The target is a glutathione-dependent peroxiredoxin from Rhodobacterales, an enzyme that reduces peroxides.

Target sequence: MKPGTMIPQTPVQQLDAGEVRQINLAEFSKNKTVMLVSVPGAFTPTCNDDHVPAYIAQSQEILDKGVDDIVILSASDFFVTKAWSDHFQPPAGVQFMADGSQQFAAAAGQQLDLSEIGLGMRAQRYAAVLRDGKVEKIFIEPDATVVTGSGASEMQAHL

Starting minibinder, 64 residues: GESFYEVAREFAKKAKSYPELIKMLEEKLEKGEIDLPEGFSDYELKQEAGRIFYMLRYLKKRQQ

Structure prediction before any mutation:
Amino acid sequence: MKPGTMIPQTPVQQLDAGEVRQINLAEFSKNKTVMLVSVPGAFTPTCNDDHVPAYIAQSQEILDKGVDDIVILSASDFFVTKAWSDHFQPPAGVQFMADGSQQFAAAAGQQLDLSEIGLGMRAQRYAAVLRDGKVEKIFIEPDATVVTGSGASEMQAHL
Amino acid sequence: GESFYEVAREFAKKAKSYPELIKMLEEKLEKGEIDLPEGFSDYELKQEAGRIFYMLRYLKKRQQ
């Protein structure tokens, strides 16, 4: 994924009202501005304690700047991702989606191999502003264990 | 103590929400009444409890 390219059309999943929704994020993002936040996995320390809380805390400011949806994309399965969403009780406009099969991360060239620490194949930490399914701005963390340019305040500055 | 997976399955049936399930498990764990699998940290507990909670509800719905 890089500025000016369309995001992959590979499906991601969301458990909603007891049903698994198959979501094409490119179609979901048509005629919208979407803040896409990719994290290596649900409940992991940086994801759970730093990156995602900041987007939730600043969600209203981000939406007020013309973002229609903030999407948290987790490399965990859709059961775990649903539980993680409930953990946060997110406000309107913040949605959690699961890339447990890694189809999206693979198509985006954003897989992260965490097998050394026992987590297996995951996704890179990044944040992207999507307009009509096209990447306008993206910051991919060089070190997935920290939040720098992919943080809520840092990405908000580009809106 | 009791096996984590046995307790989590039973509590998941009773809990009204995922946060309530976590509270129930943490209280029982604090009392030393749950045997955690080797290498289980707080992260694994929350992840596996969440998977159990939503998987049981998903499977129950599909058995109708």
């Amino acid at each position: 994924m890089k500025p000016g390219t369309m995001i992959p059309q590979t499906p991601v999943q969301q458990l909603d009202a007891g049903e698994v929704r198959q979501i094409n994020l490119a179609e979901f993002s048509k005629n919208k501005t979407v803040m896409l936040v990719s994290v290596p996995g649900a409940f992991t320390p940086t994801c759970n304690d730093d990156h995602v809380p900041a987007y939730i805390a600043q969600s209203q400011e981000i939406l007020d700047k013309g973002v229609d949806d903030i999407v948290i994309l987790s490399a965990s399965d859709f059961f775990v991702t649903k539980a993680w969403s409930d953990h946060f009780q997110p406000p309107a406009g913040v949605q959690f989606m699961a890339d447990g099969s890694q189809q999206f991360a693979a198509a985006a060239g954003q897989q992260l191999d965490l097998s050394e620490i026992g987590l297996g194949m995951r996704a890179q930490r990044y944040a992207a502003v999507l307009r009509d399914g096209k990447v306008e701005k993206i910051f991919i963390e060089p070190d997935a264990t920290v939040v720098t340019g992919s943080g809520a305040s840092e990405m908000q500055a580009h809106l | 103590g009791e096996s984590f997976y046995e307790v989590a399955r039973e509590f998941a049936k009773k809990a009204k929400s995922y946060p309530e399930l976590i509270k129930m498990l943490e209280e029982k764990l604090e009392k030393g009444e749950i045997d955690l699998p080797e290498g289980f940290s707080d992260y694994e507990l929350k992840q596996e409890a969440g998977r159990i909670f939503y998987m049981l509800r998903y499977l129950k719905k599909r058995q109708q």

The target site combines nonpolar residues, including Phe43, Phe79 and Val80, with the acidic Glu19, Asp77 and Asp86. The binder meets it mainly through its third helix, which holds every mutated position from 43 onward.

All structures and binding effects are computed rather than measured, with a model scoring each interface. Each trial mutates the parent sequence, the best design so far, which changes only when a variant surpasses it. Mutated residues are the binder's, and the residues they touch are the target's.

## Trial 1

Binder Tyr43 rests on target Phe43 and Thr44, while Leu45 and Glu48 lack steady contacts. What do Y43W, L45M and E48D do?

Prediction: The variant is superior by the score, and all three mutations carry forward. Trp43 keeps both contacts and adds Pro45 and Leu119. Its larger ring probably buries more nonpolar surface, though its contribution is not isolated.

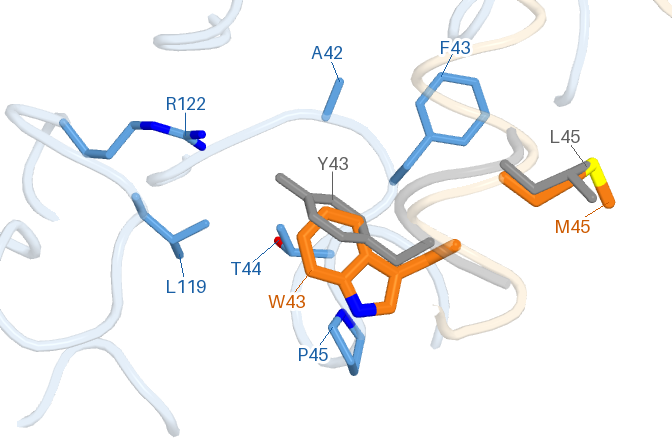
Y43W and L45M (old side chains gray, new orange) with target Phe43, Thr44, Pro45 and Leu119 (blue). Only one of the repeated predictions is pictured each time, with dashes for its possible hydrogen bonds; the text counts only contacts that most of the models share.

## Trial 2

Tyr18, in the second helix, touches Phe43, Ala83, Asp86 and His87. Tyr54 touches Leu15, Phe79, Lys82 and Ala83 and hydrogen-bonds to Asp86. What follows from Y18F, W43L and Y54W?

Prediction: A much weaker binder is expected, with no reliable placement on the target. Losing the Tyr18 hydroxyl or the broad Trp43 ring may be responsible.

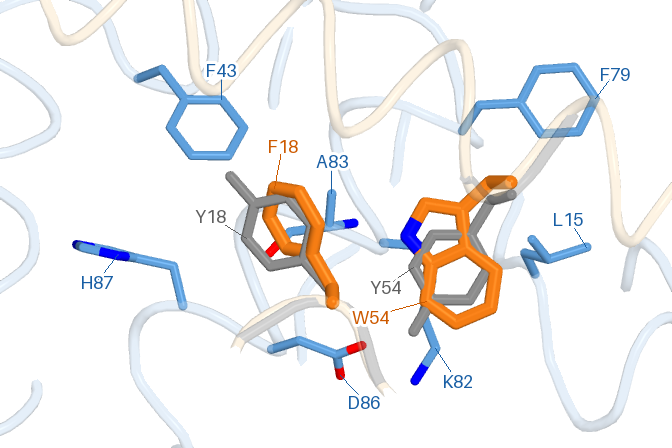
Y54W and Y18F, overlaid on the parent pose, near target Phe79, Asp86 and His87.

## Trial 3

Met55 lies against Phe79, and Arg62 forms a salt bridge with Glu19. How do Y18I, M55F and R62T fare?

Prediction: They are predicted to be strongly deleterious. Ile18 loses Phe43 and His87, and Thr62 loses Glu19, although Phe55 retains Phe79 and binder Gln47 gains a hydrogen bond to the Ala42 backbone. Isoleucine may be too short to replace tyrosine.

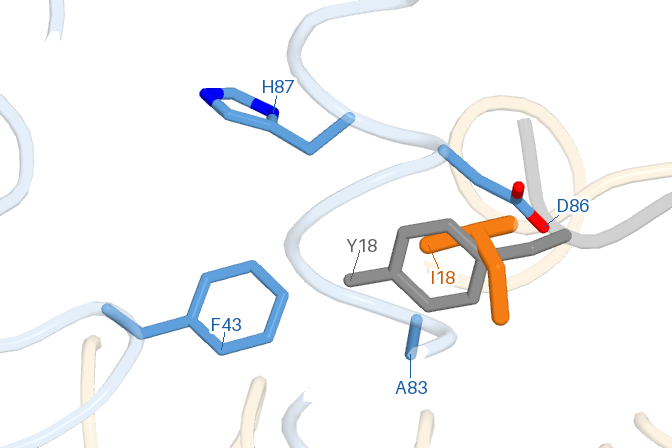
Y18I with target Phe43, Ala83, Asp86 and His87.

## Trial 4

Gln47 touches Phe43 and Val80, Tyr58 touches Val20, and both Tyr54 and Tyr58 meet Phe79. What about Q47T, Y54N and Y58F?

Prediction: The set is far inferior by the score, and its placement is uncertain. Asparagine probably cannot cover the surface that a ring at 54 does.

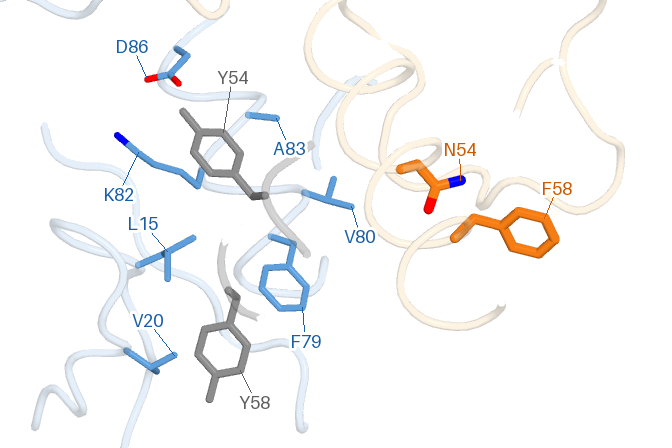
Y54N and Y58F, overlaid on the parent pose, near target Val20, Phe79 and Asp86.

## Trial 5

Ser3 sits in a loop without steady target contact, while Arg62 pairs with Glu19. What do S3P and R62Q change?

Prediction: The pair is predicted to be beneficial and joins the parent sequence. Neither new residue holds a contact, so the contacts do not explain the gain. The salt bridge from 62 appears dispensable.

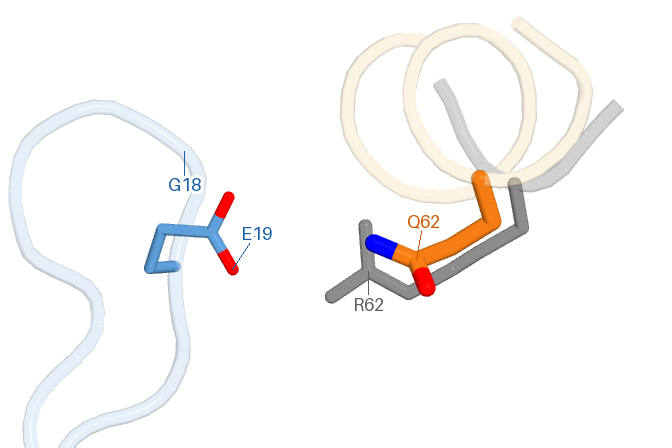
R62Q beside target Gly18 and Glu19.

## Trial 6

Arg51 forms a salt bridge with Asp77, sharing Val80 with binder Gln47 and Phe79 with binder Met55. How do Q47L, R51V and M55T perform?

Prediction: They are predicted to be severely damaging, leaving no dependable binding mode. Valine cannot pair with Asp77, and shorter side chains may uncover Phe79.

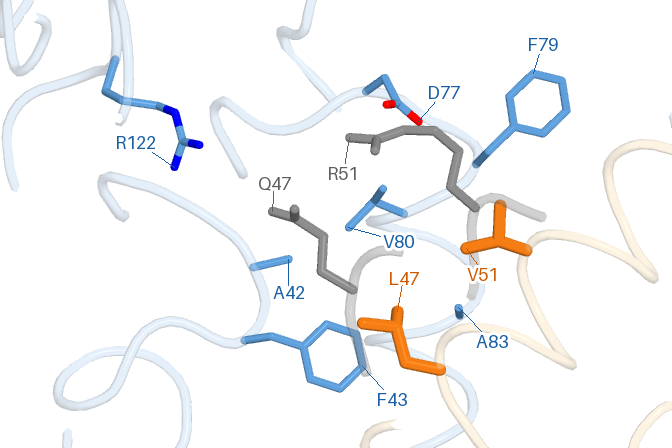
R51V and Q47L with target Phe43, Asp77, Phe79 and Val80.

## Trial 7

Lys46 touches Phe43, and Tyr58 covers Val20 and Phe79. Lys61 touches Gly18, pairs with Glu19 and hydrogen-bonds to the Ala17 backbone. What comes of K46V, Y58L and K61V?

Prediction: This variant is expected to be a far weaker binder, and its contacts are unresolved. Valine cannot reproduce the polar bonds of Lys61, one plausible cost.

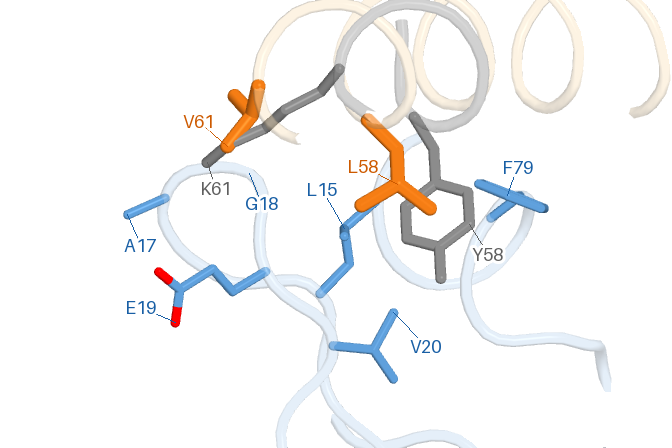
Y58L and K61V with target Ala17, Glu19, Val20 and Phe79.

## Trial 8

Gly50 only grazes Phe79 and Ala83, while Asp48 and Gln62 have no steady partners. What happens with D48E, G50A and Q62R?

Prediction: The combination is predicted to be highly deleterious, with no settled placement. Glu48 and Arg62 both occur in the starting design, so suspicion falls on Ala50, whose methyl group may crowd the interface.

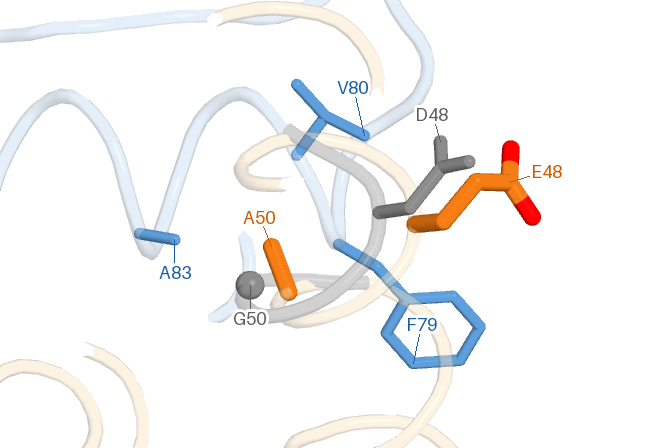
G50A and D48E with target Phe79, Val80 and Ala83.

## Trial 9

Y58K, K61L and Q62I replace, respectively, the ring on Val20 and Phe79, the partner of Glu19, and an unengaged residue. What results?

Prediction: By the score, the variant is greatly inferior, and its docking is unreliable. Aromatic packing and a salt bridge are probably lost together.

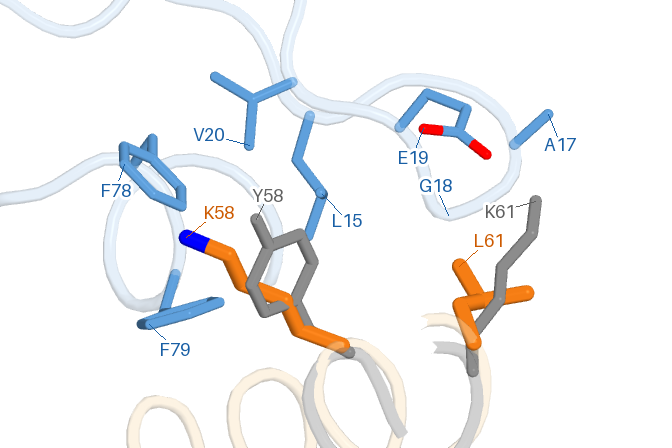
K61L and Y58K, overlaid on the parent pose, near target Glu19, Val20 and Phe79.

## Trial 10

Gln47 lies against Phe43 and Val80, and Tyr54 hydrogen-bonds to Asp86. How do Q47F and Y54F fare?

Prediction: A much weaker binder is expected, without a trustworthy pose. Phenylalanine at 54 lacks the hydrogen-bond donor, while a ring at 47 may be too bulky.

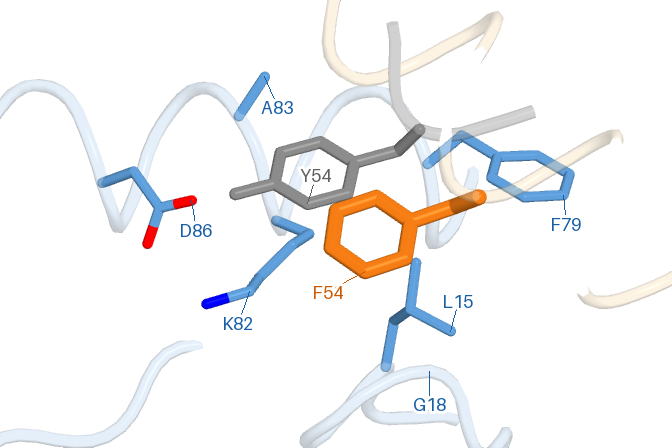
Y54F with target Leu15, Phe79 and Asp86.

## Trial 11

Lys46 meets Phe43, while Arg51 and Lys61 pair with Asp77 and Glu19. What do K46R, R51E and K61I do?

Prediction: They are predicted to be very damaging, and no clear interface emerges. Both salt bridges lose their positive partner, and Glu51 probably repels target Asp77.

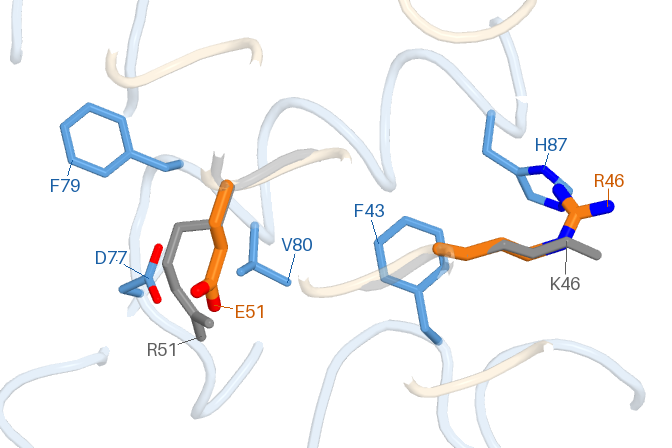
R51E and K46R, overlaid on the parent pose, near target Phe43 and Asp77.

## Trial 12

Binder Tyr18, Trp43 and Gln47 all touch target Phe43. What is the effect of Y18F, W43Y and Q47K?

Prediction: The result is far inferior by the score, with uncertain contacts. Tyr43 is compatible with the starting interface, so the missing hydroxyl at 18 or the new charge at 47 may matter more.

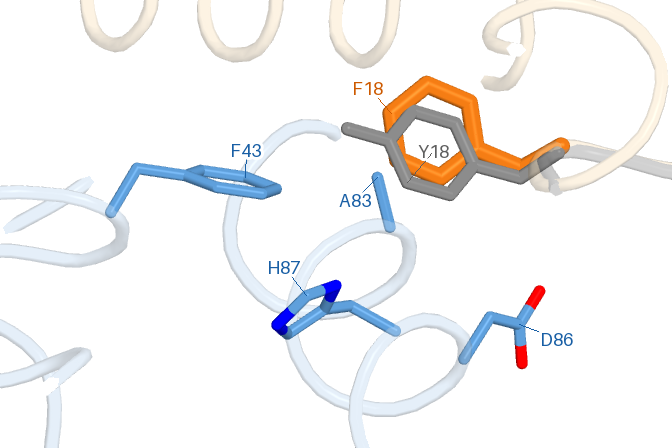
Y18F, overlaid on the parent pose, near target Phe43, Asp86 and His87.

## Trial 13

Gln47 and Arg51 share Val80, and Arg51 pairs with Asp77. What follows from Q47E and R51K?

Prediction: Though conservative, the pair is predicted to be strongly deleterious and yields no convincing complex. Lysine may lack arginine's reach, or an acid at 47 may sit poorly near target Asp77.

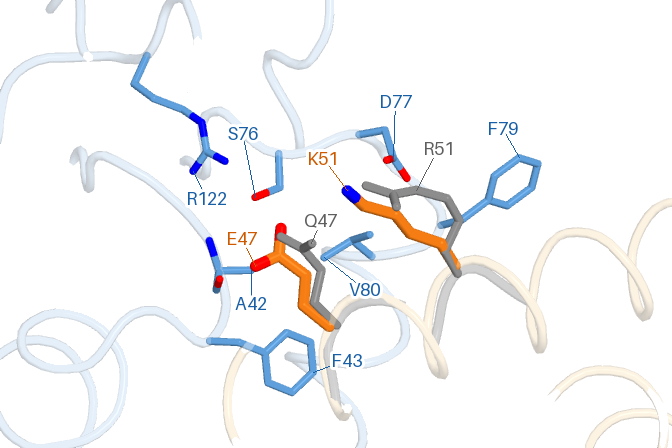
Q47E and R51K, overlaid on the parent pose, near target Phe43, Asp77 and Val80.

## Trial 14

Lys46 rests on Phe43, and Tyr54 bonds to Asp86. How do K46R and Y54D perform?

Prediction: This is expected to be a far weaker binder, of uncertain orientation. Aspartate removes the ring and probably brings like charges together at target Asp86.

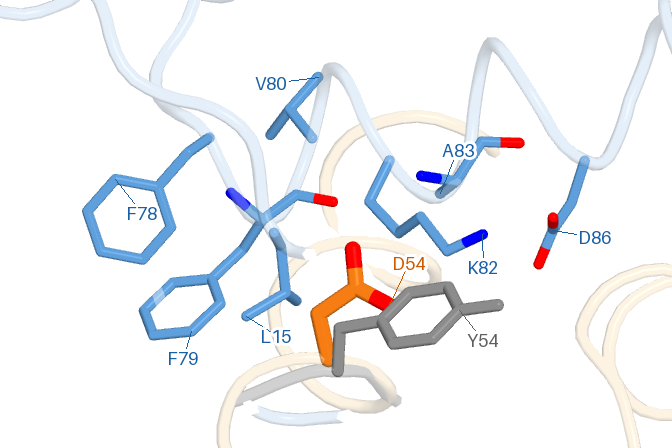
Y54D, overlaid on the parent pose, near target Phe79, Lys82 and Asp86.

## Trial 15

Tyr18 and Tyr54 both contact Ala83 and Asp86. What about Y18I and Y54K?

Prediction: The mutations are predicted to be severely damaging, and the interface is unresolved. Lysine could in principle pair with Asp86, but that apparently cannot offset losing both rings.

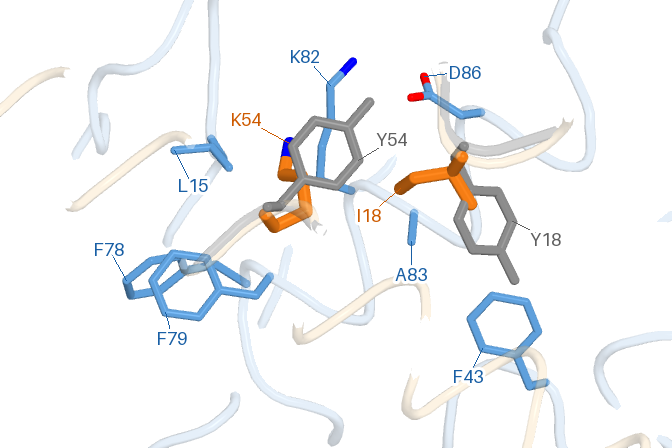
Y54K and Y18I, overlaid on the parent pose, near target Phe43, Ala83 and Asp86.

## Trial 16

Arg51 and Tyr54 lie on Phe79, while Gln62 has no steady contact. What comes of R51Y, Y54L and Q62D?

Prediction: The variant is greatly inferior by the score and cannot be placed reliably. Nonpolar packing probably cannot replace the bonds to target Asp77 and Asp86.

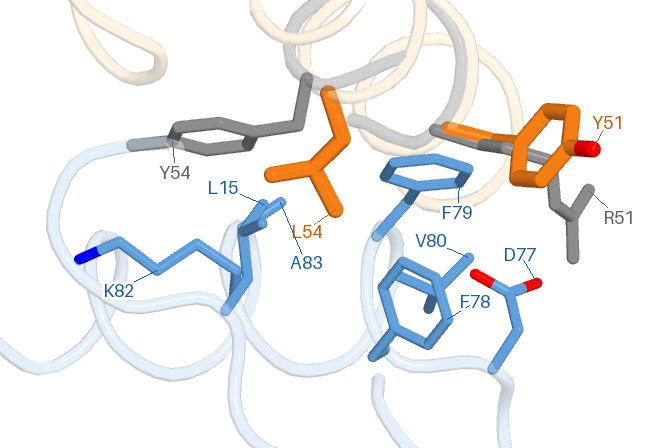
Y54L and R51Y, overlaid on the parent pose, near target Leu15, Asp77 and Phe79.

## Trial 17

Gln47, Arg51 and Met55 together cover target Phe79 and Val80. What happens with Q47I, R51Y and M55D?

Prediction: A strongly deleterious effect is predicted, with no dependable pose. Likely causes include losing the Asp77 salt bridge and pressing a charge against Phe79.

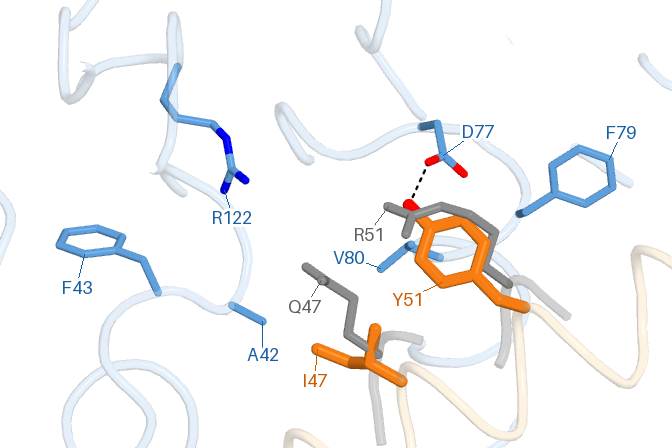
R51Y and Q47I with target Phe43, Asp77, Phe79 and Val80.

## Trial 18

Tyr54 touches Leu15, Phe79, Lys82, Ala83 and Asp86, whereas Glu44 and Leu56 lack steady contacts. What do E44Q, Y54W and L56Q do?

Prediction: The set is predicted to be advantageous and is kept. Trp54 retains the same partners and the Asp86 hydrogen bond. Its larger ring may pack more fully, though the other mutations could contribute. The loss in trial 2 therefore more likely involves Y18F or W43L.

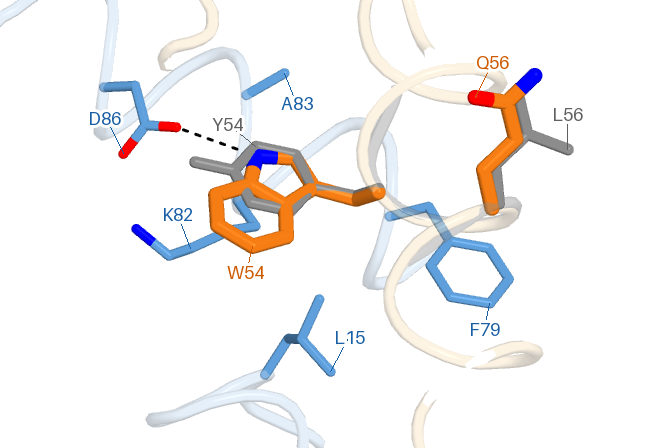
Y54W and L56Q with target Leu15, Phe79, Lys82, Ala83 and Asp86.

## What the predictions favor

The best design comes from trial 18 and is far superior to the start by the score, with a confidently modelled interface. It carries S3P, Y43W, E44Q, L45M, E48D, Y54W, L56Q and R62Q.

Final sequence: GEPFYEVAREFAKKAKSYPELIKMLEEKLEKGEIDLPEGFSDWQMKQDAGRIFWMQRYLKKQQQ

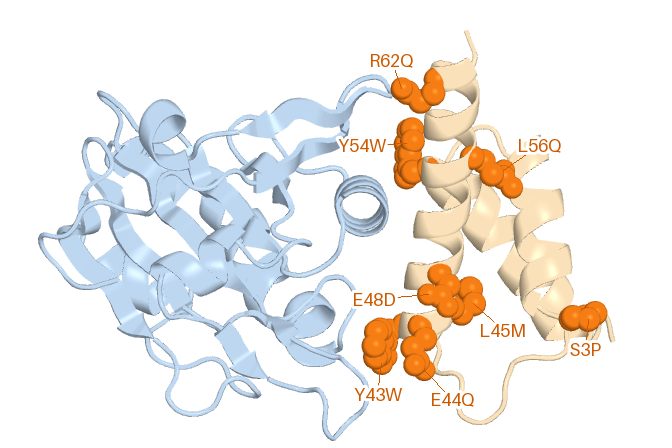
The final complex, with the target pale blue, the binder pale orange and side chains that differ from the start as orange spheres.

Because every trial combines mutations, preferences at single positions are inferences. The predictions favor broad aromatic side chains on the binder: Tyr18 against target Phe43 and His87, Trp43 reaching Pro45 and Leu119, and Tyr58 over Val20 and Phe79. Position 54 appears to need a ring that also donates a hydrogen bond to Asp86, as tryptophan and tyrosine do.

They also favor binder Arg51 and Lys61 opposite target Asp77 and Glu19, with binder Lys46, Gln47 and Met55 completing the packing and Gly50 leaving room for close approach. They argue against shrinking the aromatic residues, removing the hydrogen-bond donor at 54, giving up either of those salt bridges, or placing acids at 47, 51, 54 or 55.